The target is a CRM domain-containing protein from Bacillales, possibly a single domain of it.

Target sequence: MLTGPQKRFLRKEAHGLQPIFQVGKGGVNPNMVSQISDALLARELLKVSVLQNCEVPKEEVAEMLSERTGSELVQLIGRTIILYKESHKNKQIELP

Starting antibody Fv, numbered sequentially along each chain: VH: QVQLQESGPGLVKPSQTLSLTCSFSGFSSPYDILAFGWIRQPSGKGLEWLAYISNRGNTWYNPSLKSRLTISKDTSKNQVSLKITSVTAADTAVYFCARLLKLIMDYWGQGTLVTVSS VL: DIQMTQSTSSLSASVGDRVTITCRASQRIDSALAWYQQKPGKAVKLLIYYANKLQSGVPSRFSGSGSGTDYTLTISSLQQEDFATYFCQQYSRLPFTFGQGTKLEIK

All structures and changes in binding described here come from prediction, not measurement.

## Trial 1: heavy K102H

With K changed to H at heavy position 102, interaction with the target is predicted to be disfavored. The lysine, in CDR-H3, only grazes target E67 and R68. The variant cannot be placed reliably, so contacts do not explain the result, though losing a positive charge near E67 may matter. The starting design remains the parent sequence, on which the next mutation is made.

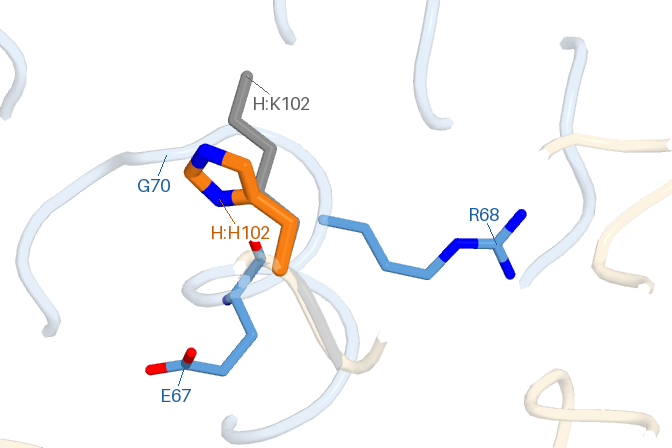
Heavy K102H overlaid on the parent's pose, with the old side chain in gray, the new one in orange, and target E67, R68 and G70 in blue. Each close-up shows one of several predicted models, with close polar atoms joined by dashes; the text counts only contacts that most of the models share.

## Trial 2: heavy R56Q

Bearing R to Q at heavy position 56, the binder is predicted to bind much more strongly. The arginine, in CDR-H2, forms salt bridges with target E63 and E67 and rests against M1 and L73. Glutamine gives up the bridges, keeps the M1 contact, and hydrogen bonds to target E72 and the backbone of L73.

Elsewhere, heavy W60 gains a hydrogen bond to target E63, and light R93 settles against target E60. An amide, which can both donate and accept hydrogen bonds, seems to suit the target's strand better than a long, charged side chain. Heavy Q56 joins the parent sequence.

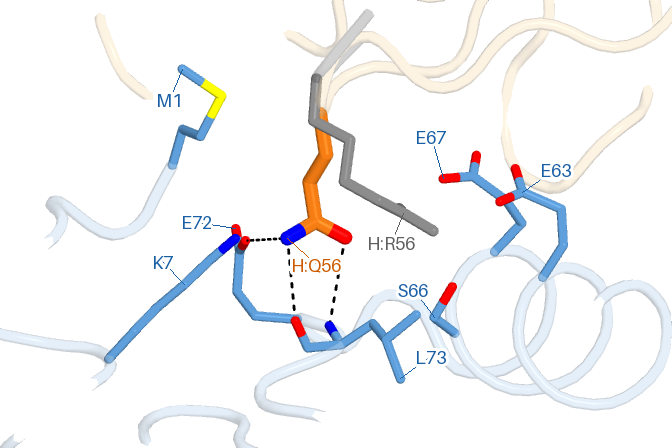
Heavy R56Q with target residues including M1, E63, E67, E72 and L73.

## Trial 3: light A32Y

The complex with A to Y at light position 32 is modelled as tighter than that of the parent sequence. Alanine, in CDR-L1, scarcely reaches target R68. Tyrosine lies against target N29, P30 and R68 and hydrogen bonds to R68. Its ring probably fills space that a methyl group leaves empty.

New hydrogen bonds also link heavy N58 to target E63 and the light S92 backbone to target R68, while heavy Q56 loses contact with target M1 and light Y50 with target P30. The mutation is carried forward.

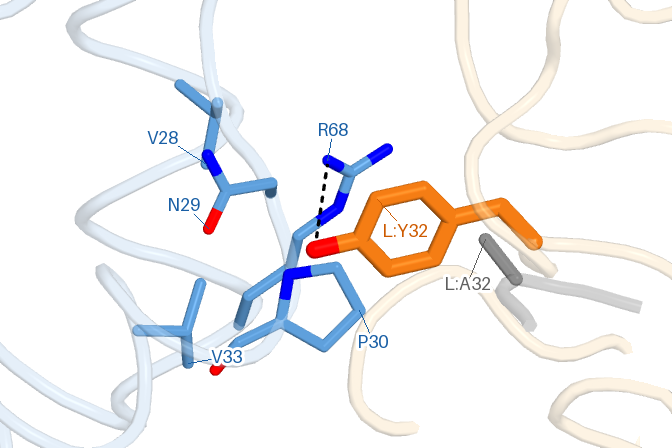
Light A32Y beside target V28, N29, P30, V33 and R68.

## Trial 4: heavy Q56S

For Q to S at heavy position 56, predicted binding is sharply down. In the current parent sequence, glutamine hydrogen bonds to target S66, E72 and the L73 backbone. Serine is also polar but appears too short to span the gap, and merely brushes target M1 and E72.

Heavy Y52 also loses its hold on target E67, and light R93 its salt bridge to target E60, although light Y50 regains target P30. Glutamine stays.

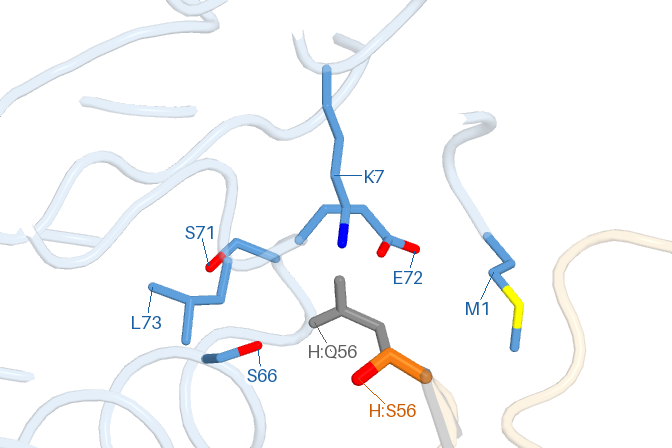
Heavy Q56S with target residues including M1, S66, E72 and L73.

## Trial 5: light D30W

With D changed to W at light position 30, interaction is expected to be strongly disfavored. This CDR-L1 aspartate makes only glancing contact with target V28, N29 and P30. The variant has no dependable modelled position, so the cause is uncertain, but a bulky indole may fit poorly beside this target loop. The parent sequence is unchanged.

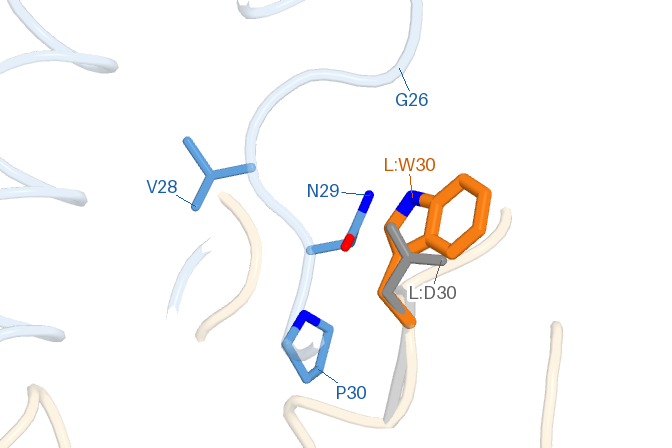
Light D30W overlaid on the parent's pose, near target G26, V28, N29 and P30.

## Trial 6: heavy I33R

Carrying I to R at heavy position 33, the binder is computed to hold the target more strongly. Isoleucine, in CDR-H1, has no consistent contact with the target. Arginine forms a salt bridge with target E67, leans on G70 and hydrogen bonds to that glycine's backbone.

Target E67 also trades its contacts with heavy Y52 for a hydrogen bond to the heavy N55 backbone. Length and positive charge likely let arginine engage an acidic site that isoleucine cannot. Heavy R33 enters the parent sequence.

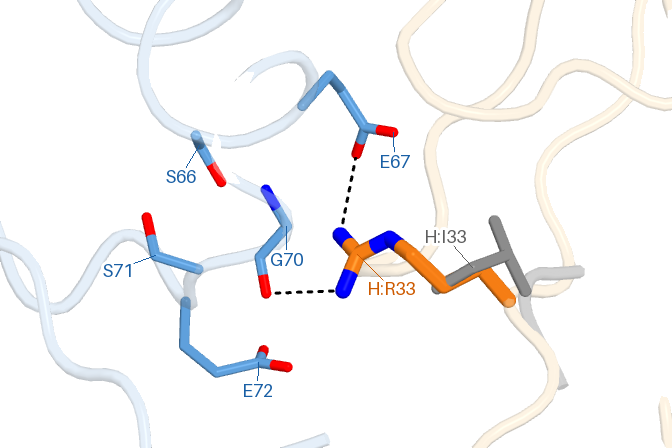
Heavy I33R alongside target S66, E67, G70, S71 and E72.

## Trial 7: heavy W60E

The variant with W to E at heavy position 60 is predicted to form a far looser complex than the parent sequence. The CDR-H2 tryptophan spreads across target E59, E60 and E63 and hydrogen bonds to E63. No trustworthy placement emerges for the variant. Plausibly, glutamate both removes a broad contact surface and is repelled by this acidic stretch of helix. Tryptophan is retained.

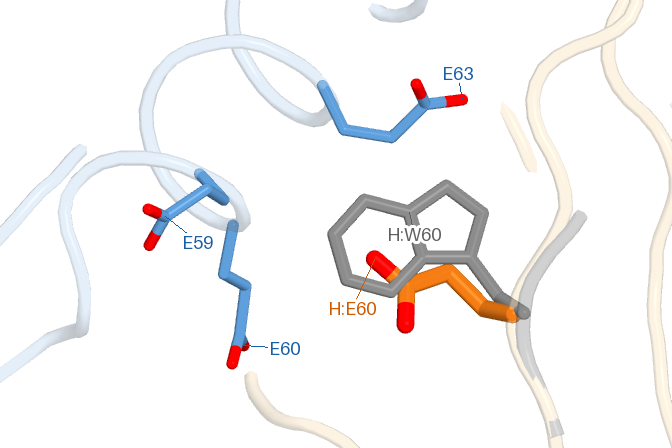
Heavy W60E overlaid on the parent's pose, with target E59, E60 and E63.

## Trial 8: heavy W60Y

The prediction for W to Y at heavy position 60 is that binding goes down. Tyrosine preserves both the packing and the hydrogen bond at target E63, but lacks tryptophan's contacts with target E59 and E60. This suggests that the breadth of the double ring matters, beyond being aromatic and able to donate a hydrogen bond. The mutation is dropped.

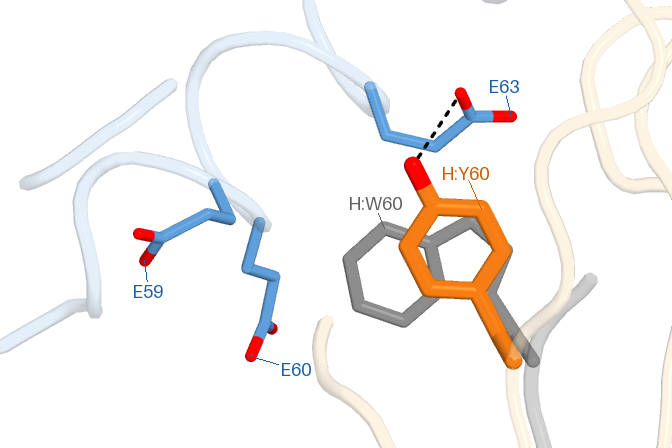
Heavy W60Y next to target E59, E60 and E63.

## Trial 9: light L94S

With L changed to S at light position 94, the modelled interaction is heavily disfavored. Both residues hydrogen bond to target E60 through the CDR-L3 backbone, but only leucine nestles against target E60 and M64. Light R93 also loses its packing with target E60, while heavy S54 gains contact with target E67. Nonpolar cover for the target's methionine is probably what serine fails to supply. Leucine stays.

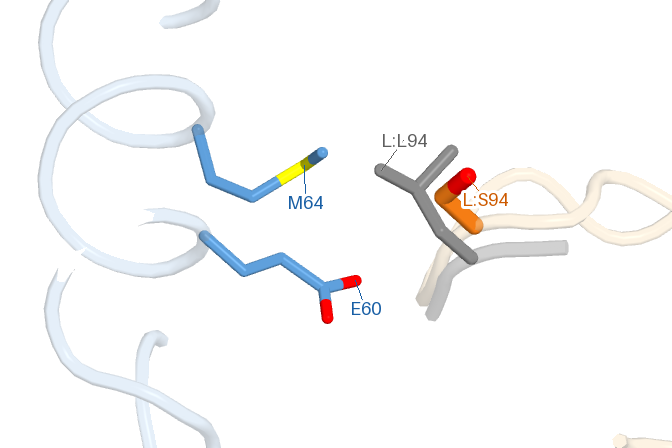
Light L94S with target E60 and M64.

## Trial 10: heavy N55V

Bearing N to V at heavy position 55, the binder has about the same predicted affinity. This CDR-H2 residue hydrogen bonds to target E67 through its backbone, and valine does so too. That may be why swapping a polar side chain for a branched, nonpolar one matters so little. The parent sequence keeps asparagine.

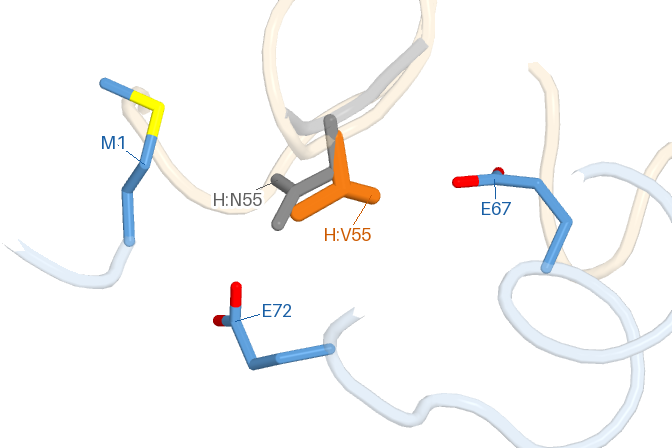
Heavy N55V near target M1, E67 and E72.

## Trial 11: light Y32F

The complex with Y to F at light position 32 is computed to be about as tight as that of the parent sequence. Removing the hydroxyl removes the hydrogen bond to target R68, while the ring still sits against target N29, P30 and R68. The advantage over alanine therefore seems to come mainly from the ring. Tyrosine remains in place.

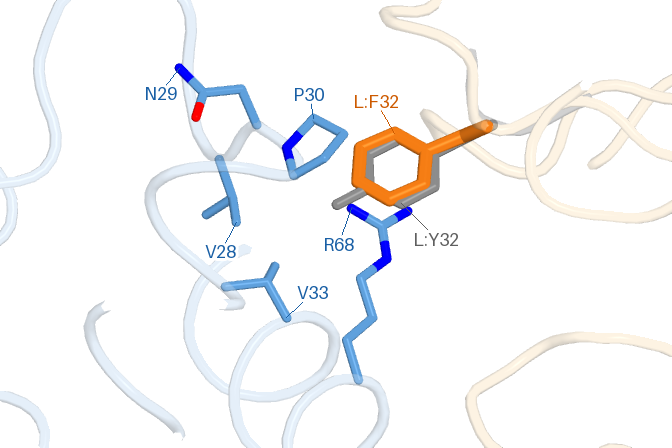
Light Y32F beside target V28, N29, P30, V33 and R68.

## Trial 12: heavy Y52N

For Y to N at heavy position 52, expected binding is down. The CDR-H2 tyrosine rests on target E63 and hydrogen bonds to it, whereas asparagine makes no lasting contact. Heavy Q56 also loses its hydrogen bond to target E72. Asparagine has a suitable donor group but apparently lacks the reach to use it. The mutation is set aside.

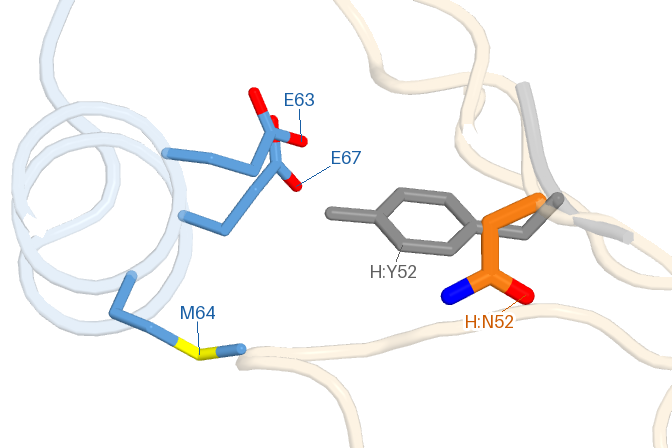
Heavy Y52N with target E63, M64 and E67.

## Trial 13: light R93F

With R changed to F at light position 93, interaction is predicted to be greatly disfavored. The CDR-L3 arginine lies along target V56 and E60 and forms a salt bridge with E60. The variant's position is too uncertain to assign contacts, but phenylalanine cannot pair with a negative charge, a likely cost at this site. Arginine is kept.

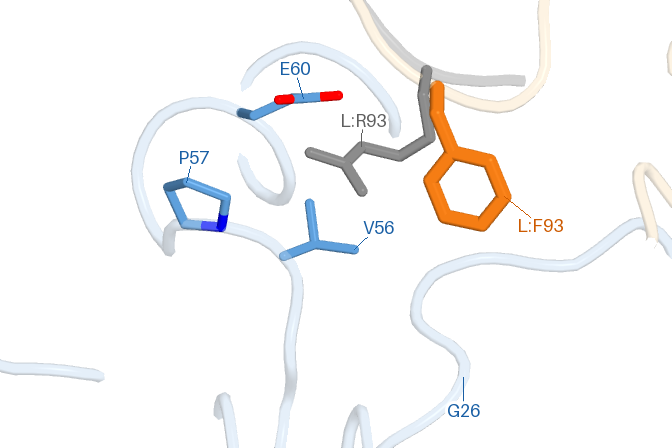
Light R93F overlaid on the parent's pose, near target G26, V56, P57 and E60.

## Trial 14: heavy L103N

Carrying L to N at heavy position 103, the binder is expected to bind less strongly. Leucine, in CDR-H3, fits against target M64, E67 and R68, and asparagine replaces all this with a hydrogen bond to R68. Heavy Q56 also loses its bond to target E72, and light R93 its packing with target E60. As leucine and asparagine are similar in size, nonpolar character seems to be what counts. Leucine is retained.

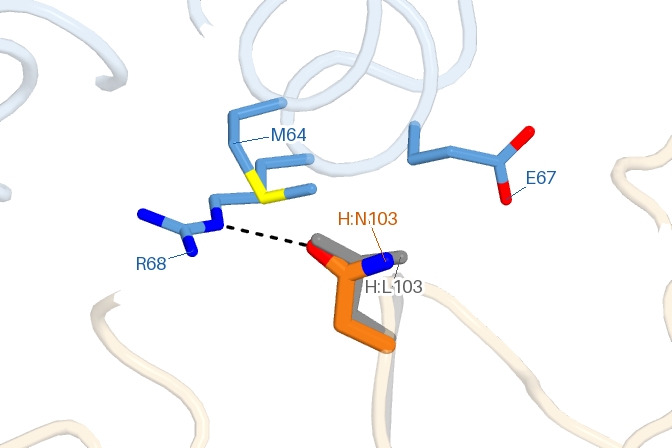
Heavy L103N facing target M64, E67 and R68.

## Trial 15: light Y91D

The variant with Y to D at light position 91 is modelled as binding less tightly than the parent sequence. This CDR-L3 position keeps its backbone hydrogen bond to target R68, and aspartate adds no salt bridge.

The differences lie elsewhere. Light S92 loses its backbone bond to target R68, light R93 its packing with target E60, and heavy Q56 its bond to target E72, while heavy N55 gains one to target E67. The tyrosine may help hold the surrounding loops in shape, and it stays.

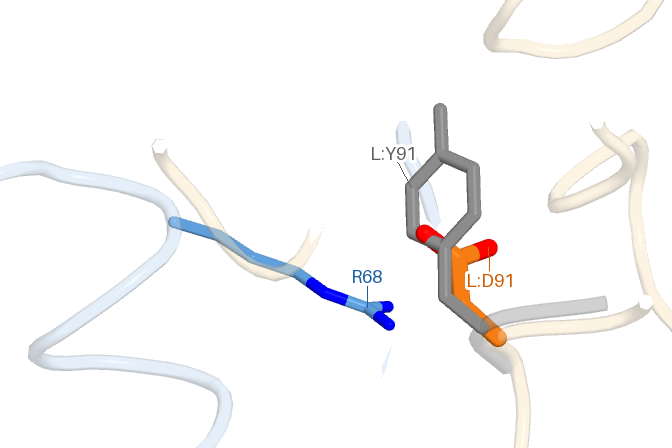
Light Y91D with target R68.

## Trial 16: heavy Y52H

For Y to H at heavy position 52, predicted binding is essentially flat. Histidine keeps the hydrogen bond to target E63 without tyrosine's packing there. Meanwhile, heavy S54 comes against target E67, and light F96 against target M64. Taken with the asparagine result, this suggests that a ring able to carry a donor to E63 is enough. The parent sequence keeps tyrosine.

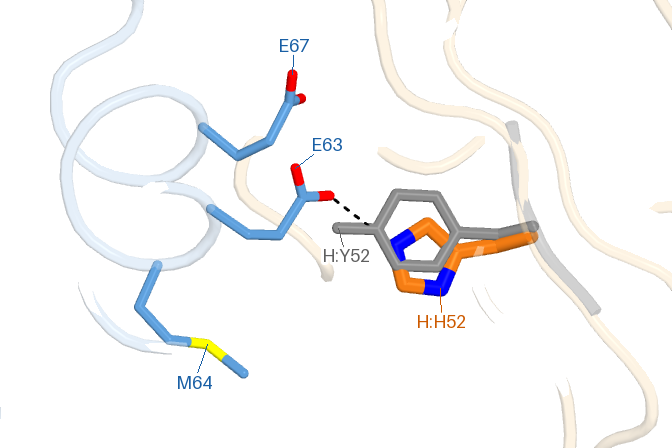
Heavy Y52H with target E63, M64 and E67.

## What this target wants from a binder

The best design of the series combines R to Q at heavy position 56, A to Y at light position 32 and I to R at heavy position 33. It is predicted to bind far better than the starting design, and its interface is modelled with confidence.

Final sequence: VH: QVQLQESGPGLVKPSQTLSLTCSFSGFSSPYDRLAFGWIRQPSGKGLEWLAYISNQGNTWYNPSLKSRLTISKDTSKNQVSLKITSVTAADTAVYFCARLLKLIMDYWGQGTLVTVSS VL: DIQMTQSTSSLSASVGDRVTITCRASQRIDSYLAWYQQKPGKAVKLLIYYANKLQSGVPSRFSGSGSGTDYTLTISSLQQEDFATYFCQQYSRLPFTFGQGTKLEIK

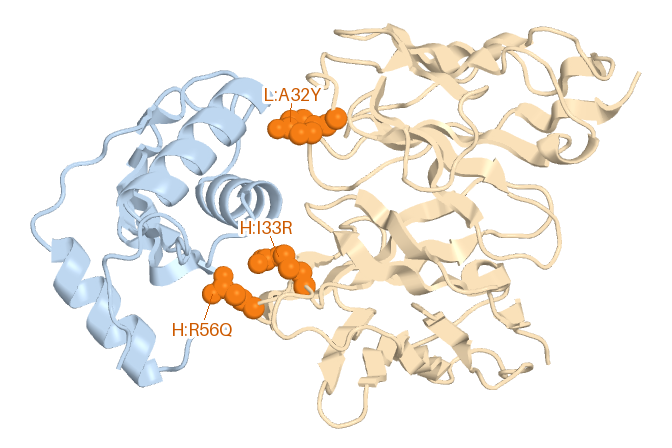
The whole final complex, with the target in pale blue, the binder in pale orange, and heavy R33, heavy Q56 and light Y32 as orange spheres.

Much of the site is a glutamate-rich helix, and the predictions favor positive charge at particular points along it: arginine at heavy 33 for target E67, and at light 93 for target E60. At heavy 56, however, they prefer a glutamine that hydrogen bonds to the target strand at E72 and L73 over either a salt-bridging arginine or a short serine.

They also favor covering the target's surface. That means tryptophan at heavy 60 across target E59, E60 and E63, leucines at heavy 103 and light 94 around target M64, and tyrosine or phenylalanine at light 32 against target N29, P30 and R68. Heavy 52 can use tyrosine or histidine to reach target E63, and heavy 55, which bonds through its backbone, tolerates valine.

The changes to avoid, by these predictions, are polar replacements for the two leucines, acids at heavy 60 or light 91, a smaller ring at heavy 60, asparagine at heavy 52 and phenylalanine at light 93. Even lightly engaged positions deserve care: the predictions favor lysine over histidine at heavy 102, and strongly favor aspartate over tryptophan at light 30.